The target is a DUF6314 family protein from Devosia sp.

Target sequence: MASTDRDVQAGDLRGLVGDWSFRRSVTGGSIMTGQATFGRVGDNCLNYAETGTLTLADGKDYAFERRYIYELRGGGFRVMFDEKPPRLFQDVDLDLSGGALIGGGFHNCAPDVYASTYRFDLPVGFRIAHDVSGPRKAYGIVTDYARR

Starting binder, a 74-residue minibinder: MKIVIVEVEIEKLPDGSYLLTATRRYRDEDDDDVVEESEVKIPVTRLSSDDDDDEMTLKDAREIFRASPDPDVD

Predicted complex (target, then binder):
Amino acid sequence: MASTDRDVQAGDLRGLVGDWSFRRSVTGGSIMTGQATFGRVGDNCLNYAETGTLTLADGKDYAFERRYIYELRGGGFRVMFDEKPPRLFQDVDLDLSGGALIGGGFHNCAPDVYASTYRFDLPVGFRIAHDVSGPRKAYGIVTDYARR
Amino acid sequence: MKIVIVEVEIEKLPDGSYLLTATRRYRDEDDDDVVEESEVKIPVTRLSSDDDDDEMTLKDAREIFRASPDPDVD
């Protein structure tokens, strides 16, 4: 990783606001394509909503939707499941390097661990990669986003 | 450290869509008692009309949760 250019501020991620297309690939063959929207609901709070088509490994297709909450902060962000009350998924520290915001986070759901990486090339695109490992599973999930 | 135990259920709704329910049970390694339980429900709709007779399996439901993703579900 290149050295950081400066401290990351919450405002550096407000470029997420708006509409995105995405493709998500899961180890084992499932693929999702769809649309996602970040909507601003406060100075440092974004609602995330996605809709799409999930194609399972055997070819069955399903319409699907999912929501998350992003709380922006100095140095990064928190992403939460949109539950009542919201459940923390990850608290992510970001570095600004060469114009990209890069970082990672964990979610521990013992005995399994989600280790994730985030790369934001705003305003154009971003990528989220999850590496899931545990006693009986190992798979990855990669989602590529492009500005609509 | 908490241990996640997950039960997945599939309900076929009257309109032909499915409601997937995952029930998560958490306990500390040092304690046999469940200290927290949570539930997530995800509605999904089959898109292919040619495959309307194929019922969703538990394997399918787990694959859907994986791709959502929901890391507290298998």
């Amino acid at each position: 990783m290149a050295s950081t250019d400066r401290d990351v501020q919450a405002g550096d991620l407000r470029g997420l606001v708006g509409d995105w297309s995405f493709r998500r690939s899961v180890t084992g063959g499932s693929i999702m394509t769809g649309q996602a929207t970040f909507g601003r609901v406060g100075d440092n709070c974004l609602n995330y909503a996605e809709t799409g088509t999930l194609t399972l490994a055997d070819g069955k297709d399903y319409a699907f939707e999912r929501r998350y909450i992003y709380e922006l902060r100095g140095g990064g962000f928190r992403v939460m499941f949109d539950e009542k009350p919201p459940r923390l998924f990850q608290d992510v520290d970001l570095d600004l390097s060469g114009g990209a915001l890069i970082g990672g986070g964990f979610h521990n759901c013992a005995p399994d661990v989600y280790a994730s990486t985030y790369r934001f090339d705003l305003p154009v695109g971003f990528r989220i990669a999850h590496d899931v490992s545990g006693p009986r599973k190992a798979y990855g999930i990669v989602t590529d986003y492009a500005r609509r | 450290m908490k241990i996640v135990i997950v039960e997945v259920e599939i309900e076929k709704l009257p309109d032909g869509s499915y409601l997937l329910t995952a029930t998560r049970r958490y306990r500390d390694e040092d304690d046999d008692d469940v200290v927290e339980e949570s539930e997530v429900k995800i509605p999904v709709t089959r898109l292919s009309s040619d495959d309307d007779d194929d019922e969703m399996t538990l394997k399918d439901a787990r694959e859907i949760f994986r791709a959502s993703p929901d890391p507290d579900v298998d």

None of these binders has been made or tested; all structures and binding effects are predictions.

## Design 1: T57V

Does T57V strengthen, weaken or preserve binding relative to the best design so far, here the starting binder? It is predicted to weaken it.

Thr57, in a binder loop, has no steady contact, while valine rests against target Tyr62. However, binder Tyr18 and Met56 both lose that ring, so the new contact may come at the expense of existing ones. Thr57 stays.

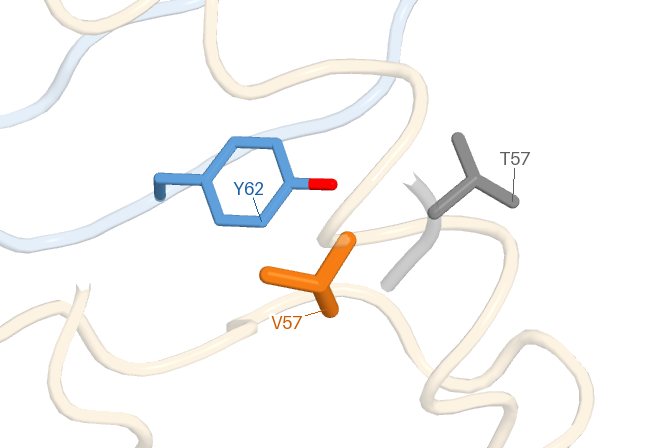
T57V near target Tyr62, with the old binder laid onto the new pose, the old side chain gray, the new one orange and target residues blue. These views use one predicted model apiece and draw its polar contacts as dashes; a bond that most other predictions lack is treated as absent in the text.

## Design 2: P71M

Does P71M damage binding? It doesn't; predicted binding is stable.

The binder's loop residue Pro71 nestles among target Phe81, Phe89, His107 and Tyr114, whereas methionine only grazes Tyr114. New contacts with target Cys109 and Pro111 elsewhere may offset the loss. The mutation is not kept.

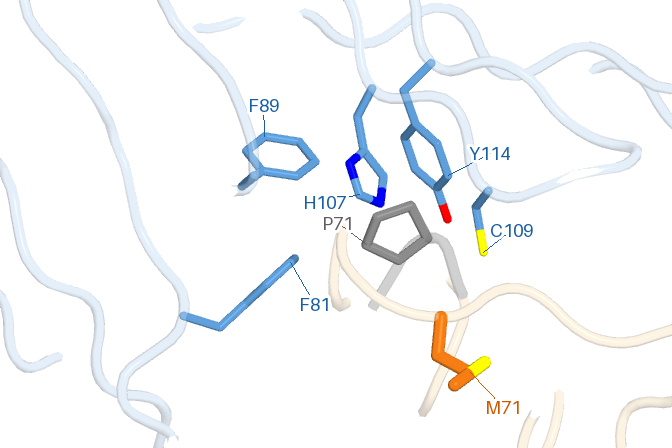
P71M with target Phe81, Phe89, His107 and Tyr114.

## Design 3: K2V, I3Y, S68K

Do K2V, I3Y and S68K together help or hurt? They hurt, by the prediction.

Binder positions 2 and 3, on the first strand, lose only a faint touch on target Ala110. In the loop after the helix, Ser68 hydrogen-bonds through its backbone to target Arg24; lysine instead lies against target Met32, Phe64 and Arg66 and bonds to the Glu65 backbone. A positive charge may be unwelcome beside that arginine, though the mutations cannot be separated. All are dropped.

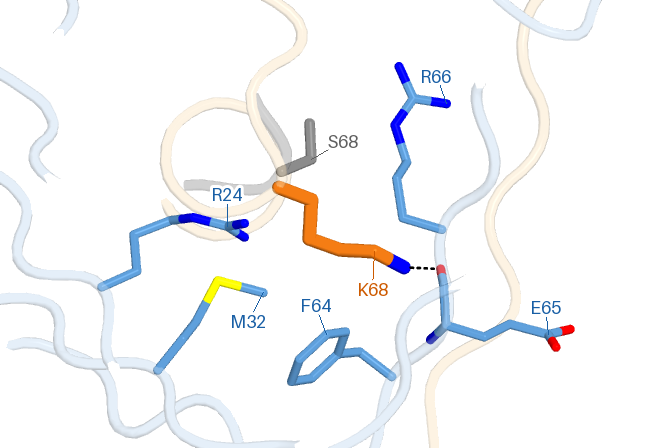
S68K with target Arg24, Met32, Phe64, Glu65 and Arg66.

## Design 4: I42V, L47F, I64W

Do I42V, L47F and I64W make the binder less effective? Yes, far less effective in the model.

Binder Leu47 pairs its backbone with target Asp61 and contacts Thr53, Tyr62 and Ala63; phenylalanine here keeps only Tyr62 and adds Phe64. On the binder's helix, tryptophan at 64 leaves target Tyr62 and reaches Met32, Phe64 and Arg66. Val42 loses a marginal contact. The added bulk may shift the binder out of register, and nothing is retained.

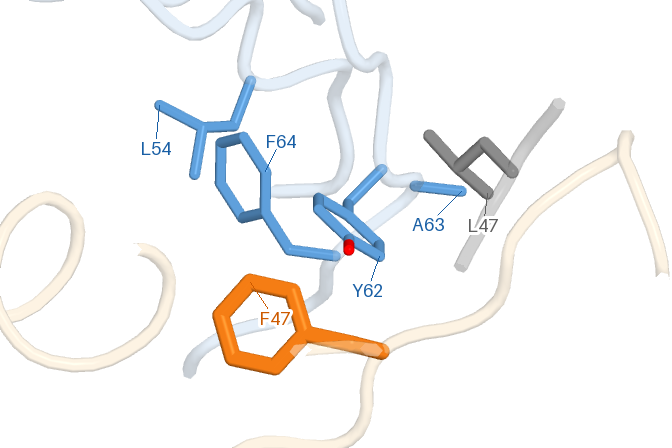
L47F with target Leu54, Tyr62, Ala63 and Phe64, the old binder laid onto the new pose.

## Design 5: R46A, D60E, D70L

Before R46A, D60E and D70L go on an order sheet, do they hurt binding? Yes, predicted binding suffers.

Alanine at 46, on the binder's third strand, loses arginine's contact with target Lys60. Glutamate at 60 preserves the helix's salt bridge to that lysine. Leucine at 70 trades a salt bridge with target Arg66 for nonpolar contact with Arg66 and Phe81. Backbone bonds to target Arg24 also vanish. No single cause stands out, and the set is discarded.

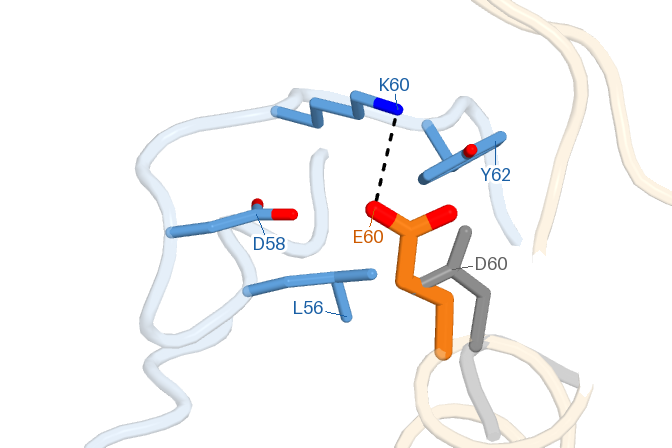
D60E with target Leu56, Asp58, Lys60 and Tyr62.

## Design 6: V4I, S48D

Do V4I and S48D sacrifice binding strength? No, predicted strength is preserved.

Isoleucine at binder position 4 touches target Cys109 as valine does. Ser48, in a loop, only brushes target Asp61; aspartate hydrogen-bonds to its backbone but also brings two negative charges together, which may cancel the benefit. Neither is adopted here.

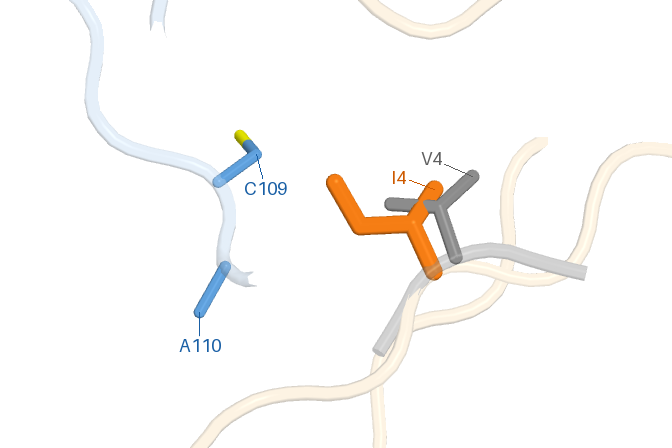
V4I with target Cys109 and Ala110.

## Design 7: Y26D, V40Q, D60V

Do Y26D, V40Q and D60V strengthen, weaken or preserve binding? They weaken it greatly, by this estimate.

The complex cannot be placed reliably, so the new contacts are unknown. The binder's strand residues Tyr26 and Val40 only skim the target beforehand, but Asp60 forms a salt bridge with target Lys60 that valine cannot make. That loss, or a disturbed binder sheet, could contribute. None is kept.

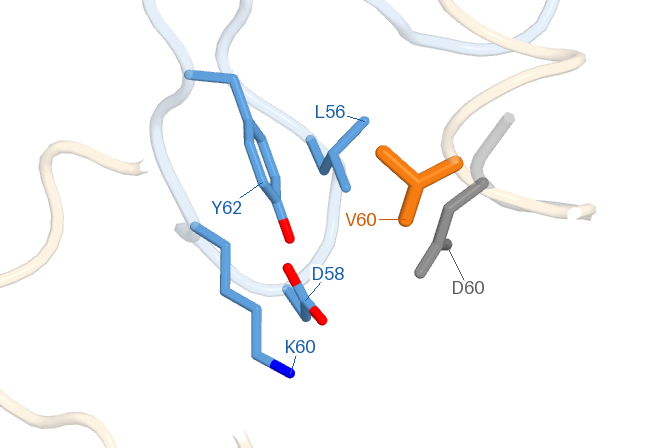
D60V with target Leu56, Asp58, Lys60 and Tyr62.

## Design 8: R46H, E55I, R66E

Do R46H, E55I and R66E damage binding? They do; predicted binding suffers badly.

Histidine at binder position 46 loses target Lys60, which position 55 only brushes before and after. On the helix, glutamate at 66 keeps target Tyr139 but loses Val26, and the neighboring backbone bonds to target Arg24 disappear. These contacts do not fully explain so large a drop. The starting binder stays.

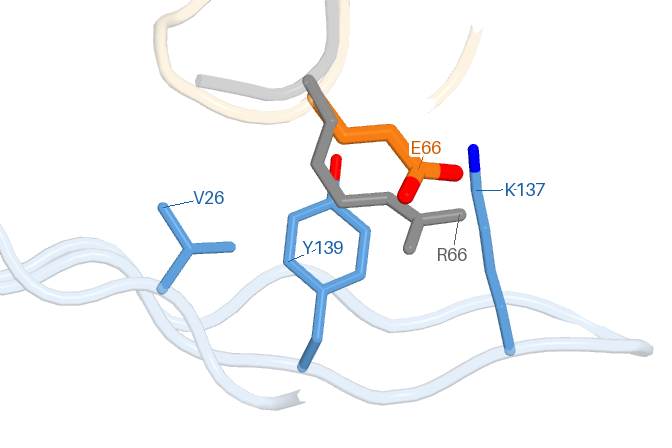
R66E with target Val26, Lys137 and Tyr139.

## Design 9: R66Q

Does R66Q help or hurt? Neither, according to the prediction.

Glutamine lies against target Val26 and Tyr139 just as the binder's arginine does, suggesting that this helix position needs no positive charge. The mutation is not carried forward.

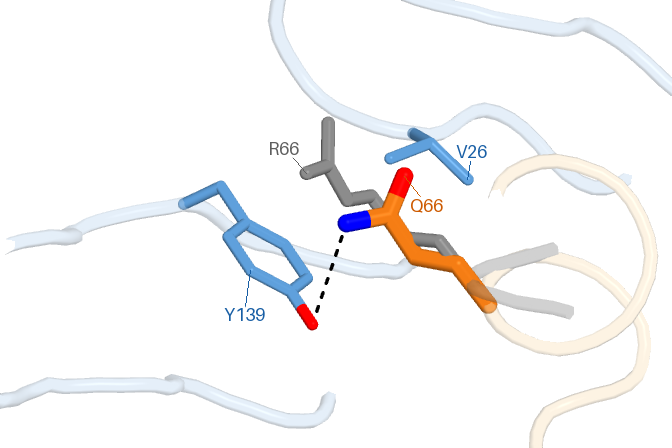
R66Q with target Val26 and Tyr139.

## Design 10: S68F

Does S68F make the binder less effective? No, it is predicted to be more effective.

Binder Ser68 offers only a backbone bond to target Arg24. Phenylalanine gives that up and settles against target Met32, Leu54, Phe64 and Arg66. An uncharged ring probably suits this largely nonpolar patch better than small serine or the charged lysine of design 3. Elsewhere, binder Arg24 gains a salt bridge to target Asp112. S68F alone accounts for the improvement, and this becomes the best design so far.

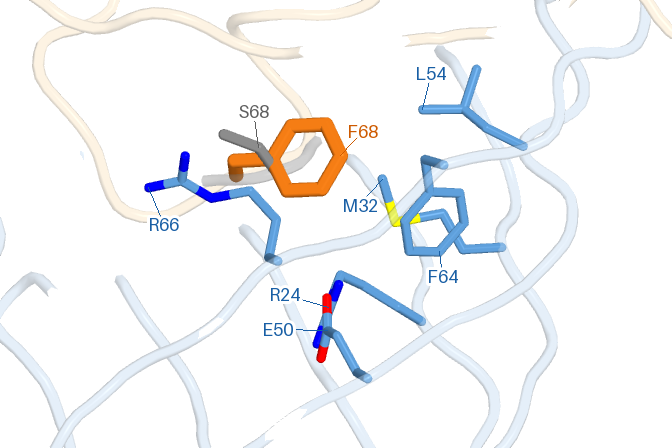
S68F with target Arg24, Met32, Leu54, Phe64 and Arg66.

## Design 11: I3L

Would ordering I3L mean accepting weaker binding? No, it is essentially neutral in the model.

Neither isoleucine nor leucine at this position on the binder's first strand makes steady contact with the target, so little is at stake. Ile3 remains.

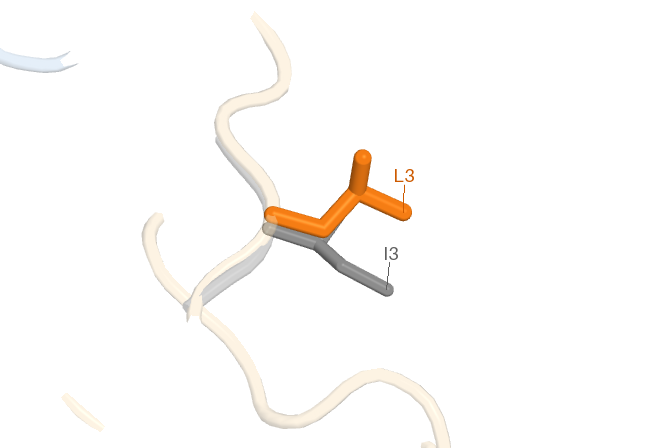
I3L, with no target residue close enough to be drawn.

## Design 12: K41L, E63D, D70G

Do K41L, E63D and D70G sacrifice binding strength? No, computed strength holds.

Binder position 41 grazes target Arg66 either way. Shortening the helix's Glu63 to aspartate loses the bond to the target's Ala57 backbone and loosens contact with Leu56. Glycine at 70 loses target Phe81 but keeps a backbone bond to Tyr114. Meanwhile binder Ile64 and Ala67 gain contacts, perhaps compensating. The set is not retained.

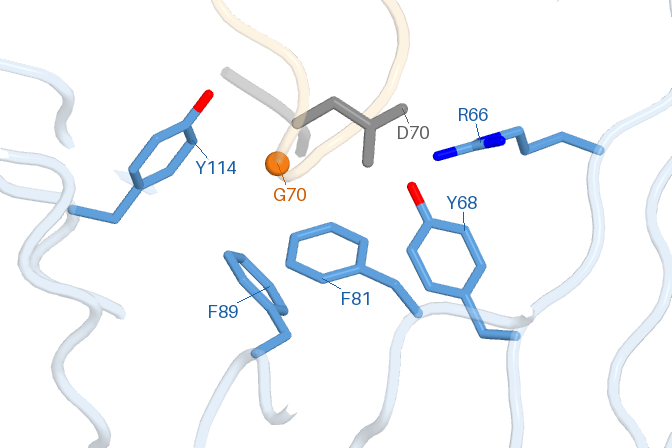
D70G with target Arg66, Tyr68, Phe81, Phe89 and Tyr114.

## Design 13: Y18I, E39K, P43K

Do Y18I, E39K and P43K strengthen, weaken or preserve binding? They preserve it, by this estimate.

All sit on binder strands. Isoleucine at 18 loosens tyrosine's contact with target Tyr62, position 39 stays clear of the target, and position 43 still only skims target Ala63 to Glu65. These positions appear peripheral, and the mutations are left behind.

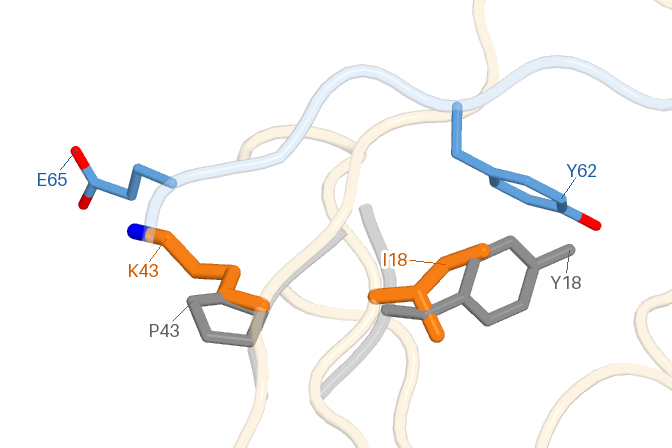
P43K and Y18I with target Tyr62 and Glu65.

## Design 14: S38I, S48D, D70G

Do S38I, S48D and D70G damage binding? They don't; predicted binding improves.

Isoleucine at 38, on the binder's third strand, just reaches target Arg87, and Asp48 sits near the like-charged target Asp61. Gly70 again gives up target Phe81 while keeping its backbone bond to Tyr114. Binder Ile64 gains target Leu56, and Ala67 regains Arg24 and Leu54. Glycine's flexibility may let the helix settle, but S48D and D70G each appeared in a neutral design, so no mutation can take sole credit. All three join S68F in the best design so far.

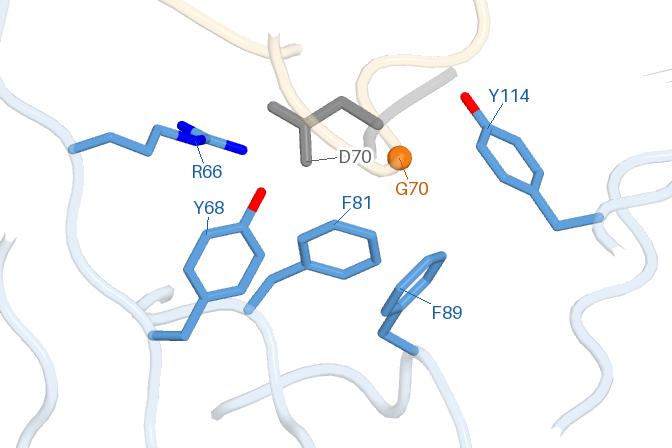
D70G with target Arg66, Tyr68, Phe81, Phe89 and Tyr114.

## Design 15: Y18W, L47F, D48F

Do Y18W, L47F and D48F help or hurt? Neither, in the prediction.

Binder Trp18 loosens contact with target Tyr62, and Phe48 removes the charge beside target Asp61 without making a steady contact. Phe47 keeps all of leucine's partners, including the backbone pairing with Asp61. Phenylalanine can therefore fit here, which suggests that design 4's loss involved its other mutations or their combination. None is adopted.

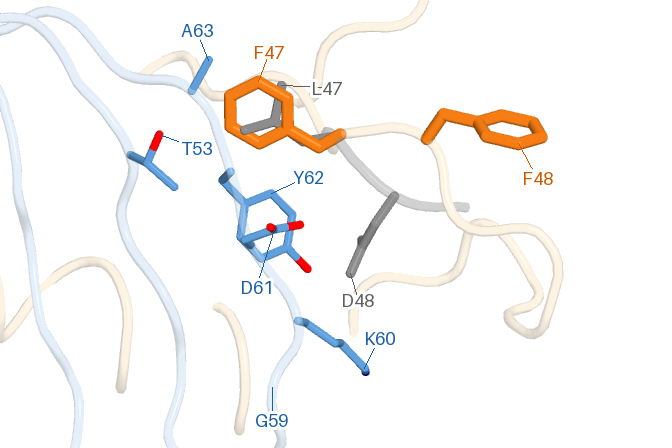
L47F and D48F with target Thr53, Asp61, Tyr62 and Ala63.

## Design 16: D50P, R66A

Do D50P and R66A make the binder less effective? No, it is predicted to be equally effective.

Binder loop position 50 has no steady contact before or after. At 66, even alanine still touches target Tyr139, further evidence that the long, charged side chain is dispensable. The best design so far is unchanged.

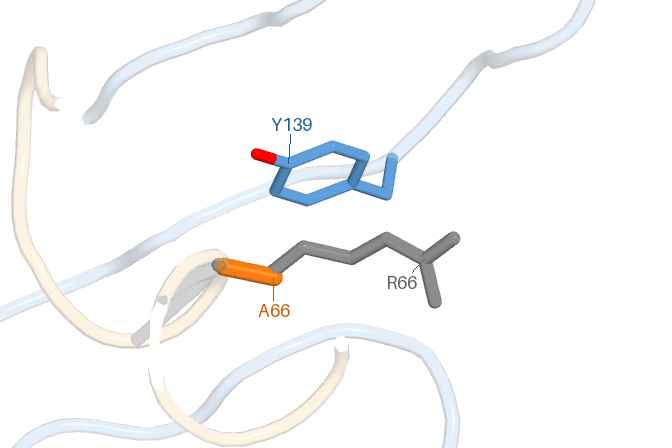
R66A with target Tyr139.

## Design 17: Y26N, R66K, F68N

Before Y26N, R66K and F68N are ordered, do they hurt binding? Yes, predicted binding suffers severely.

Binder Tyr26 now lies against target Ala110 and bonds to its backbone; asparagine does neither. Lys66 keeps target Tyr139. Small, polar Asn68 retains target Arg66 but abandons Met32 and Phe64, and binder Glu63 loses its contacts too. Losing the two aromatic rings is the likeliest cause, though their shares are unknown. All three mutations are dropped.

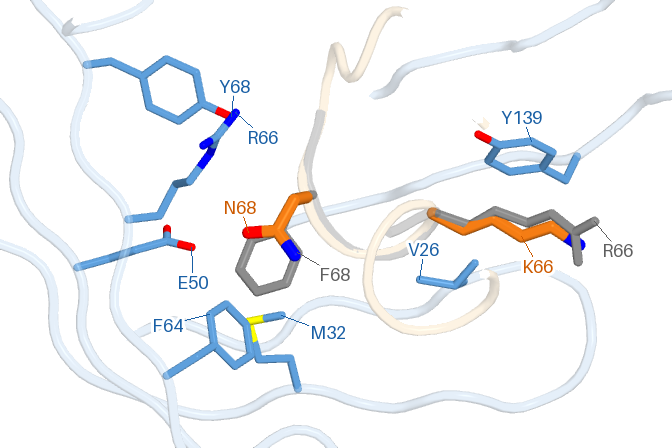
F68N and R66K with target Met32, Phe64, Arg66 and Tyr139.

## Design 18: V40S

Does V40S sacrifice binding strength? No, modelled strength is preserved.

Val40, on the binder's third strand, only brushes target Arg66, Glu83 and Arg87, and serine brushes Arg87 alone. Both seem too short to contribute much. Valine stays.

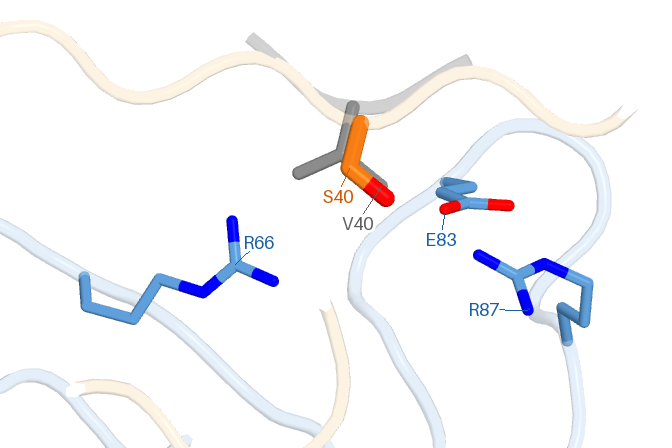
V40S with target Arg66, Glu83 and Arg87.

## Design 19: V40H, D72A

Do V40H and D72A strengthen, weaken or preserve binding? They strengthen it, by this estimate.

Histidine at binder position 40 reaches farther than valine, hydrogen-bonding to target Arg66 and touching Phe81. In the binder's tail, Asp72 only grazes target Tyr114, whereas alanine rests against it and makes backbone bonds to Tyr114 and Lys137. A small, uncharged residue may let the tail lie closer. Either mutation or both could supply the gain, and both are kept.

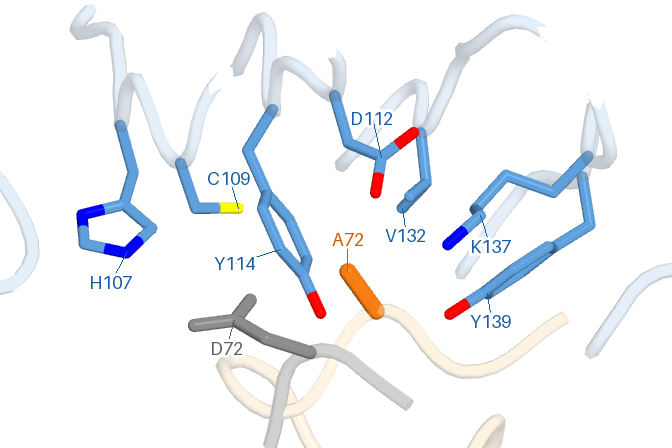
D72A with target Tyr114, Lys137 and Tyr139.

## What this target wants

Design 19 is the best overall, with a confidently modelled interface and far better predicted binding than the start. It carries S38I, V40H, S48D, S68F, D70G and D72A.

Final sequence: MKIVIVEVEIEKLPDGSYLLTATRRYRDEDDDDVVEEIEHKIPVTRLDSDDDDDEMTLKDAREIFRAFPGPAVD

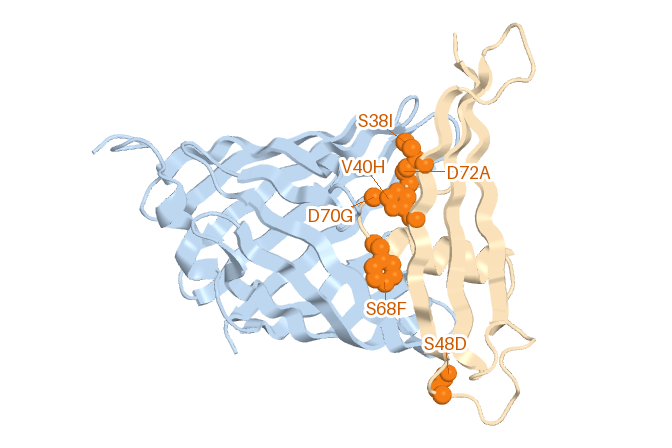
The final complex, with the target pale blue, the binder pale orange and side chains that differ from the start as orange spheres.

The predictions most clearly favor an aromatic ring at binder position 68, against target Met32, Phe64 and Arg66. They also favor keeping the backbone pairing of binder Thr45 and Leu47 with target Ala63 and Asp61, and nonpolar side chains at binder positions 44, 47 and 64 around target Tyr62.

On evidence from combined mutations, they favor histidine at binder position 40, and small residues at 70 and 72, where the backbone bonds to target Tyr114 and Lys137. Binder Tyr26, Arg46 and an acidic residue at 60 facing target Lys60 look worth preserving. In the final model, binder Arg24 and Asp74 add salt bridges, to target Asp112 and to Arg136 and Lys137 respectively.

Binder positions 3, 18 and 50 appear tolerant, and 66 accepts glutamine or alanine. The predictions argue against valine at 57 and, less certainly because other mutations accompanied them, against tryptophan at 64, lysine or asparagine at 68, small polar residues at 26 and valine at 60.